Designing a minibinder against ribosomal protein bL9

How can a small helical protein grip a surface made of long, positively charged arginine side chains, histidine rings and a loop containing proline and glycine? Such groups are comfortable in water, and a binder has to offer them something in exchange. That is the problem posed by this site on large ribosomal subunit protein bL9 from Methylococcus capsulatus.

Target sequence: MDVILLEKVPNLGSLGDKVSVRPGYGRNFLIPKGKAVAATAAKLAEFEQRRAELEKKASEELAAAQARAEAVARLNVSIAQKAGEEGKLYGSVGTKDIAEAVTAAGVPVERHEVRLPHGPIRLAGDYEITLHLHSDVNATLNLKVIGE

Starting binder sequence: MSKERKKELDKLIEFLLDLQEAVEEIIEALYKITGDERLYKRLYQRVYEIFINAIDELIEYFKRND

Predicted starting complex, target first:
Amino acid sequence: MDVILLEKVPNLGSLGDKVSVRPGYGRNFLIPKGKAVAATAAKLAEFEQRRAELEKKASEELAAAQARAEAVARLNVSIAQKAGEEGKLYGSVGTKDIAEAVTAAGVPVERHEVRLPHGPIRLAGDYEITLHLHSDVNATLNLKVIGE
Amino acid sequence: MSKERKKELDKLIEFLLDLQEAVEEIIEALYKITGDERLYKRLYQRVYEIFINAIDELIEYFKRND
């Protein structure tokens, strides 16, 4: 009988493998112990559909993040802040300010996606800001902070 | 992830971001009192790492357990 493994079984296969076993081994050990399910045509189709759905969802999330990263890379975002001598801002430019500016420029970005490991920006100038858009996708934003 | 779970996740993230901002305001006030730039950078970096790691872990948890 054919079964689909729900866990690694030594000398038989890995999680998700369809393997052929003696009917008694499948019915009296693997299936009752929760180590496999019967590989019927219906169960096999159900398993492959669920796997395909998860893979498609993961691929779509990655592709969307990559598209956002490419869009961010093409942006030239400016933030104007009142400044004193030598370009010192009276306030600062934080993650919220950057996320709002990028979103207003046409690429939706949330506060938690903006990375400022050295704190808010306090000097006018040009910056390369890292946006963490996905566990596997980072983007670089070209940000200009203008002292006024 | 369901729309309701997404809304709950977003509320938790927003709460954490608001809390992070409050702690950052304390660090800012301390800098105004001391003028110590090294202390400011150290404290800010530590707070940043704590909150960003917590938020990233929470997002991954909700994605994995959807």

All structures and outcomes here are computed, and none is a laboratory measurement. The binder has 66 residues and two helices, and at the outset the model cannot place it on the target with confidence. Each candidate makes a change to the baseline, the best design so far, and is compared with it.

What does V23I do? It enlarges a branched side chain in the binder's first helix, where no contacts can yet be assigned.

Prediction: The candidate ranks about level with the baseline. Its placement is still uncertain, and Val23 stays.

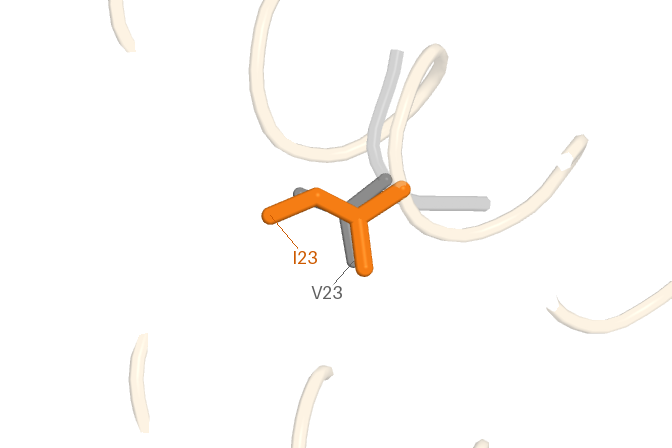
V23I, with no target residue near enough to draw; close-ups show the old side chain in gray, the new in orange and target residues in blue. Throughout, dashed lines are the polar contacts of just the one model drawn; the text follows the consensus of the predictions, so the two can differ.

How does Y48L fare? Tyr48 lies in the binder's second helix, with no known partner on the target.

Prediction: Leucine ranks lower and is dropped. It is hydrophobic but lacks tyrosine's ring and hydroxyl; without a reliable binding geometry, the cause remains open.

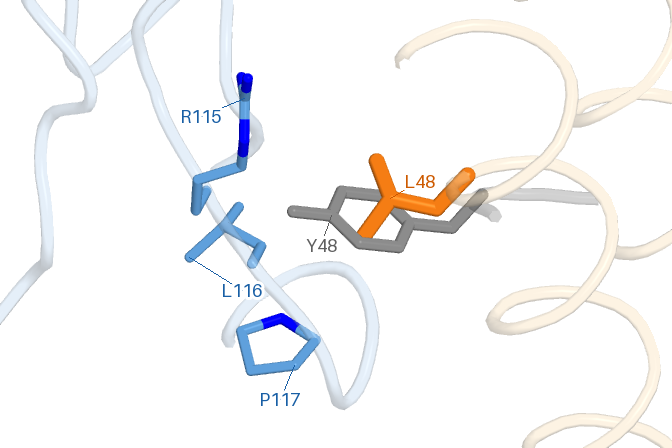
Y48L with target Arg115, Leu116 and Pro117.

What about E60N, which swaps an acid late in the second helix for a neutral amide? Glu60 has no established contacts.

Prediction: The ranking hardly moves, and the binder remains unsettled on the target. Glu60 is retained.

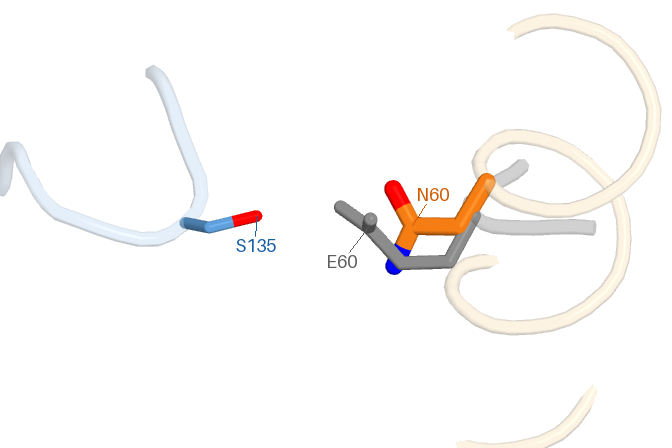
E60N with target Ser135.

What follows from L17W? Leu17 sits in the first helix, its partners still undefined.

Prediction: This candidate comes out behind. Tryptophan may be too bulky here, but the complex is too uncertain to show that. Leu17 stays.

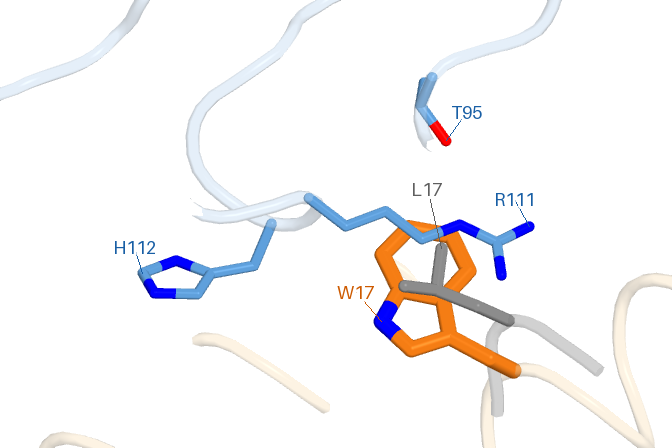
L17W with target Thr95, Arg111 and His112.

How does E21L compare? It makes an acidic position in the first helix hydrophobic, again with no contacts to go on.

Prediction: The change is expected to reduce affinity and is set aside. No clear docking emerges, though losing a negative charge could plausibly hurt against an arginine-rich surface.

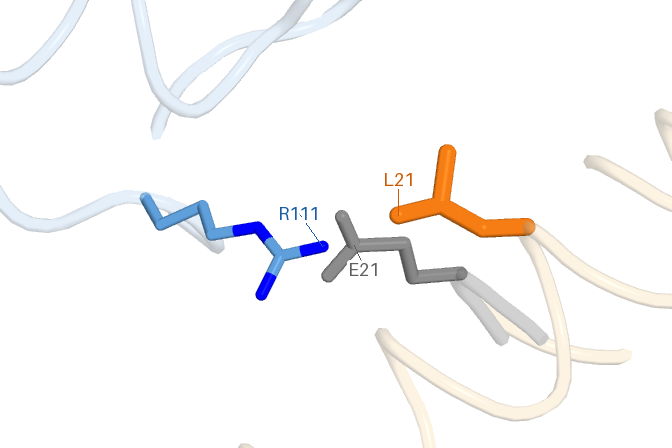
E21L with target Arg111.

What happens with Y48V, which puts a small, branched side chain in place of the still unassigned Tyr48?

Prediction: Valine ranks lower, and placement stays doubtful. Together with leucine, it suggests that hydrophobicity alone cannot replace this tyrosine, which stays.

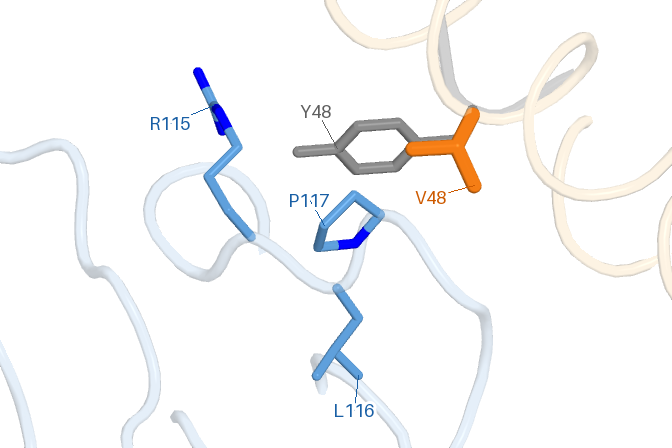
Y48V with target Arg115, Leu116 and Pro117.

What is the effect of E28W? It replaces an acid of the first helix, which has no identifiable partner, with a large aromatic group.

Prediction: The candidate comes out far ahead and becomes the baseline. The binder now has a credible position, with Trp28 resting against target Arg122. An indole ring offers a broad face to arginine's aliphatic stem and charged tip, so packing, perhaps with cation–π attraction, probably anchors this end of the interface.

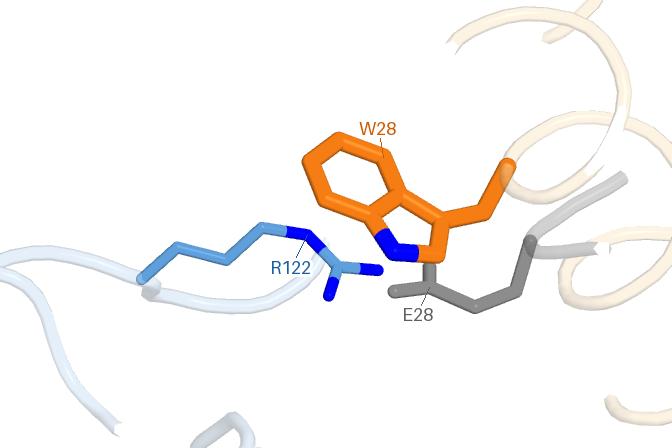
E28W with target Arg122.

What does D66L do? Asp66, at the binder's tail, only grazes target Arg50 and Lys57.

Prediction: The two designs rank about equally. Leu66 finds no lasting partner, suggesting that the aspartate's glancing contacts add little. The baseline stands.

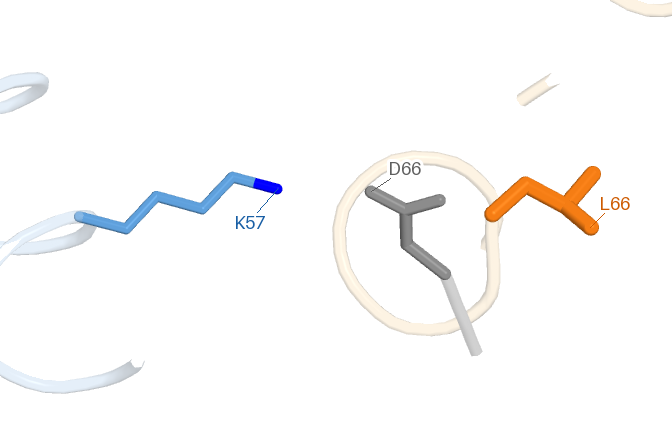
D66L with target Lys57.

How does D18Y fare? Asp18, in the binder's first helix, forms a salt bridge with target Arg111.

Prediction: It ranks lower, so Asp18 stays. Tyr18 makes no sustained contact, and Arg111 also loses its salt bridge to binder Glu14 and its hydrogen bond to the backbone of binder Leu17. Asp18 may hold the arginine where those neighbors can reach it, a job that a neutral ring apparently cannot do.

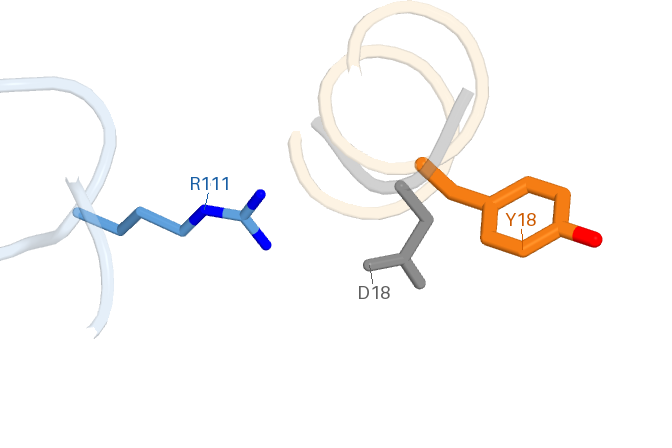
D18Y with target Arg111.

What about D66I, in place of the tail aspartate that brushes target Arg50 and Lys57?

Prediction: Expected affinity is essentially unchanged, and the change is not kept. Like leucine, isoleucine fails to engage the target, so the tail seems peripheral.

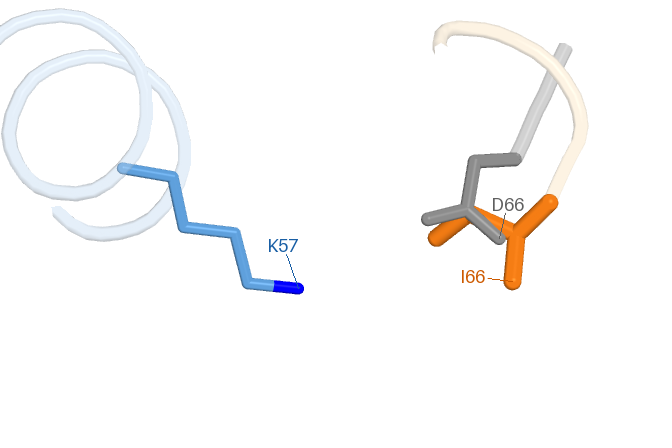
D66I with target Lys57.

What follows from Y48E? In the present baseline, binder Tyr48 lies against target Leu116 and Pro117.

Prediction: The candidate falls far behind and is discarded. The model can no longer place the binder reliably. Aromatic rings pack well on proline, whereas a carboxylate is costly to bury there. Since leucine and valine also ranked lower earlier, the broad tyrosine ring is probably what this patch needs.

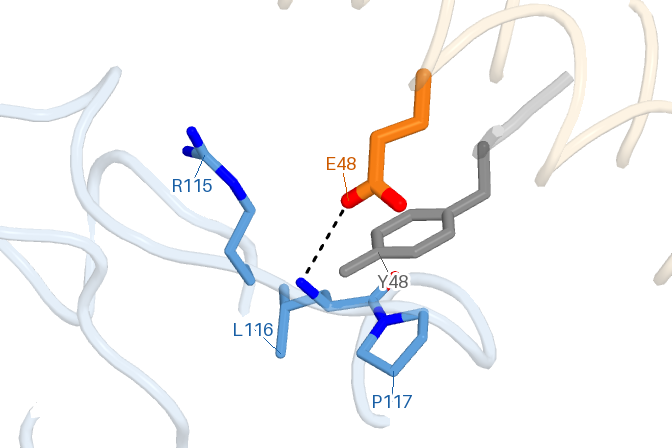
Y48E with target Arg115, Leu116 and Pro117.

How does W28D compare? It puts a short acid where binder Trp28 leans on target Arg122.

Prediction: Aspartate is expected to reduce affinity sharply, and the defined binding geometry disappears. An opposite charge might seem a natural partner for arginine, but neither this acid nor the original glutamate gives a convincing complex. The ring's surface appears to matter more, and Trp28 stays.

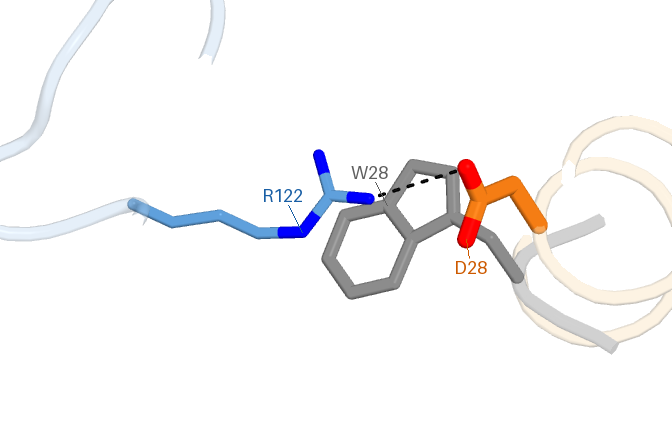
W28D with target Arg122.

What is the effect of I52T? Ile52, in the binder's second helix, packs against target Arg115.

Prediction: Threonine ranks higher and joins Trp28 in the baseline. It touches the same arginine, so the contacts alone do not explain the gain. A smaller, partly polar side chain may suit the space beside a charged group better than isoleucine does.

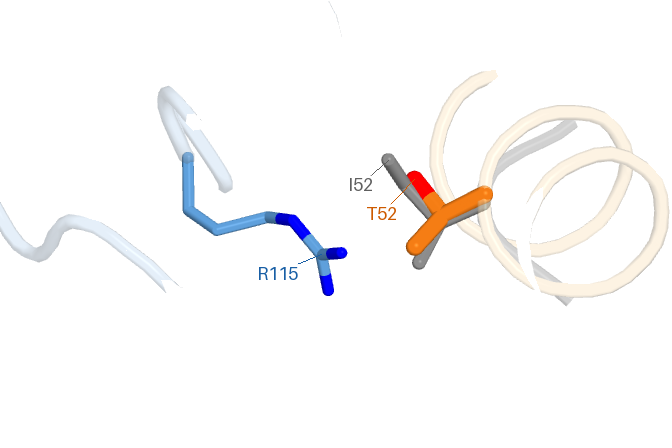
I52T with target Arg115.

What does I33K do? Ile33, near the end of the binder's first helix, has no persistent contact with the target.

Prediction: The ranking is much the same. Lysine also stays clear of the target, which probably explains the indifference. Ile33 is retained.

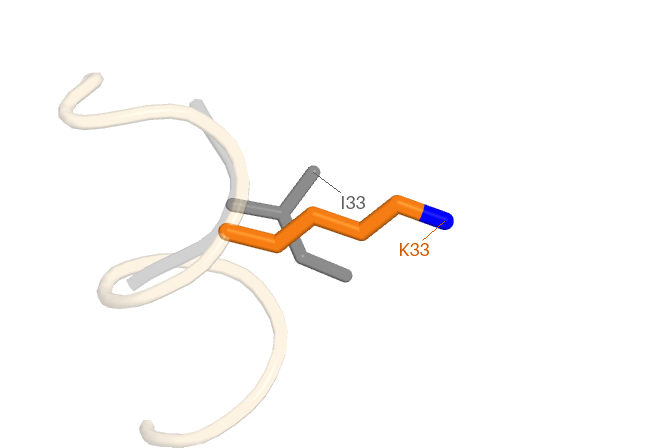
I33K, with no target residue near enough to draw.

What happens with I55Y? Ile55, in the binder's second helix, sits against target His112.

Prediction: This candidate ranks far lower and is dropped. Tyr55 still meets His112, so no lost partner accounts for the result. The longer, rigid side chain may crowd the interface and disturb how the helices sit.

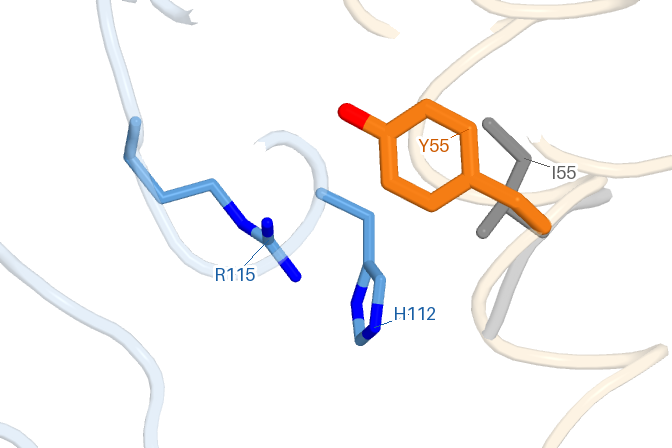
I55Y with target His112 and Arg115.

How does E14T fare? Glu14, in the binder's first helix, makes a salt bridge with target Arg111.

Prediction: It comes out roughly even, and the baseline is unchanged. Thr14 keeps no regular contact, so this bridge seems dispensable, perhaps because other binder acids lie near the same arginine.

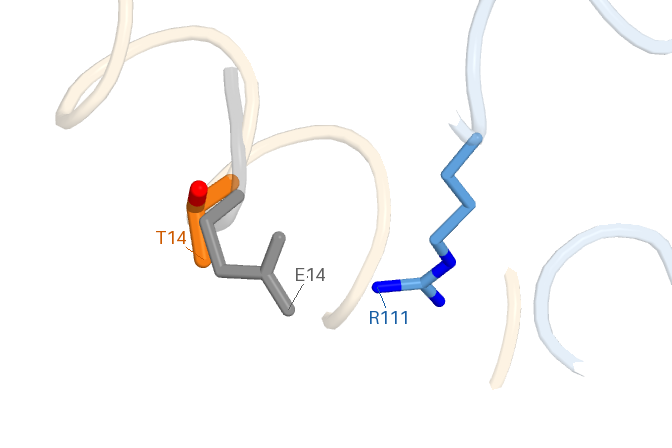
E14T with target Arg111.

What follows from Y44I? Tyr44, in the binder's second helix, hydrogen-bonds to the backbone of target Leu116 and covers target Pro117, His118, Gly119 and Pro120.

Prediction: The change is expected to enhance affinity and enters the baseline. Ile44 gives up the hydrogen bond and touches only His118 and Gly119. Elsewhere, binder Glu24 now packs on target Pro120 and binder Glu25 forms a salt bridge with target Arg122, while binder Ile55 leaves target His112. The smaller side chain probably lets the loop settle nearer the first helix, so a residue's own contacts are only part of its effect.

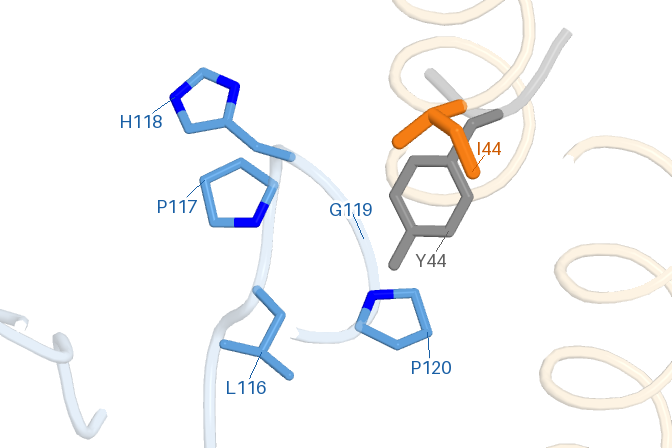
Y44I with target Leu116, Pro117, His118, Gly119 and Pro120.

What about E14N? Binder Glu14 is still paired with target Arg111 through a salt bridge.

Prediction: The candidate ranks alongside the baseline and is not adopted. Asn14 hydrogen-bonds to Arg111, the bond from that arginine to the backbone of binder Leu17 is lost, and binder Ile55 returns to target His112. As with threonine, the charge at position 14 appears optional.

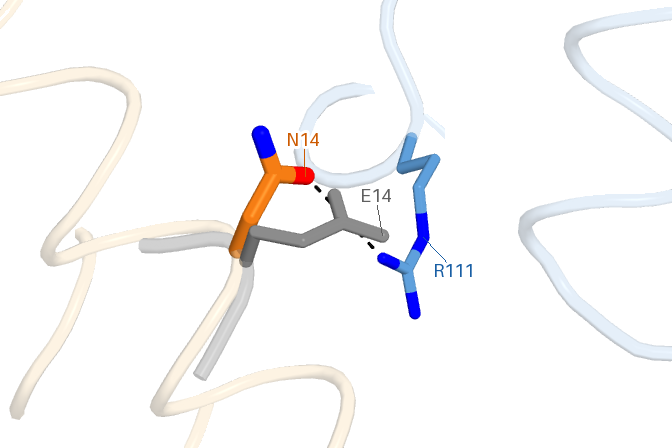
E14N with target Arg111.

The best design overall is E28W+I52T+Y44I. It ranks far higher than the start, and its predicted interface is confident.

Final binder sequence: MSKERKKELDKLIEFLLDLQEAVEEIIWALYKITGDERLYKRLIQRVYEIFTNAIDELIEYFKRND

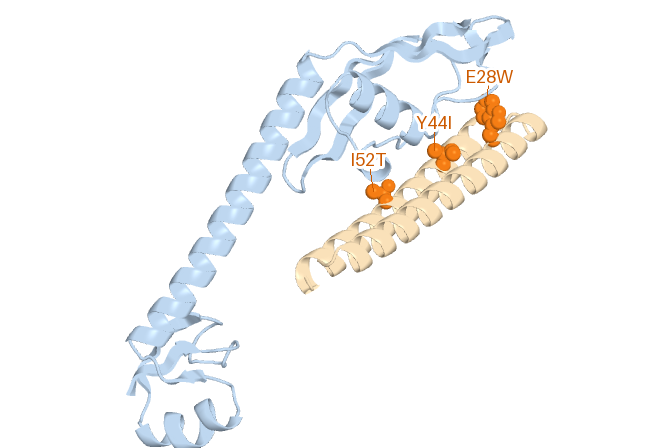
The final complex, with the target in pale blue, the binder in pale orange and side chains that differ from the start as orange spheres.

What, then, does this target want from a binder? The predictions favor aromatic side chains at two binder positions: Trp28 against target Arg122, and Tyr48 against target Arg115, Leu116 and Pro117. Nearby they favor smaller residues than the starting ones, with hydrophobic Ile44 on target His118 and Gly119, and partly polar Thr52 on target Arg115.

Acids complete the modelled interface. Binder Glu14, Asp18 and Glu21 pair with target Arg111; the results support keeping Asp18 and, less directly, Glu21, while position 14 tolerates neutral polar residues. Binder Leu17 packs on target Arg111 and His112 and bonds to the arginine through its backbone. Binder Ile13 and Ile59 also meet His112, Glu24 meets Pro120, Glu25 bridges to Arg122 and Asp56 to Arg115, although these five binder positions remain untested.

The predictions argue against acids at binder positions 28 and 48, aliphatic replacements for Tyr48, leucine at 21, and large rings at 17, 18 or 55. The changes tried at 23, 33, 60 and 66 make little difference. Above all, they favor treating each target arginine separately: acids for Arg111, a modest side chain with an acid nearby for Arg115, and an aromatic face backed by an acid for Arg122.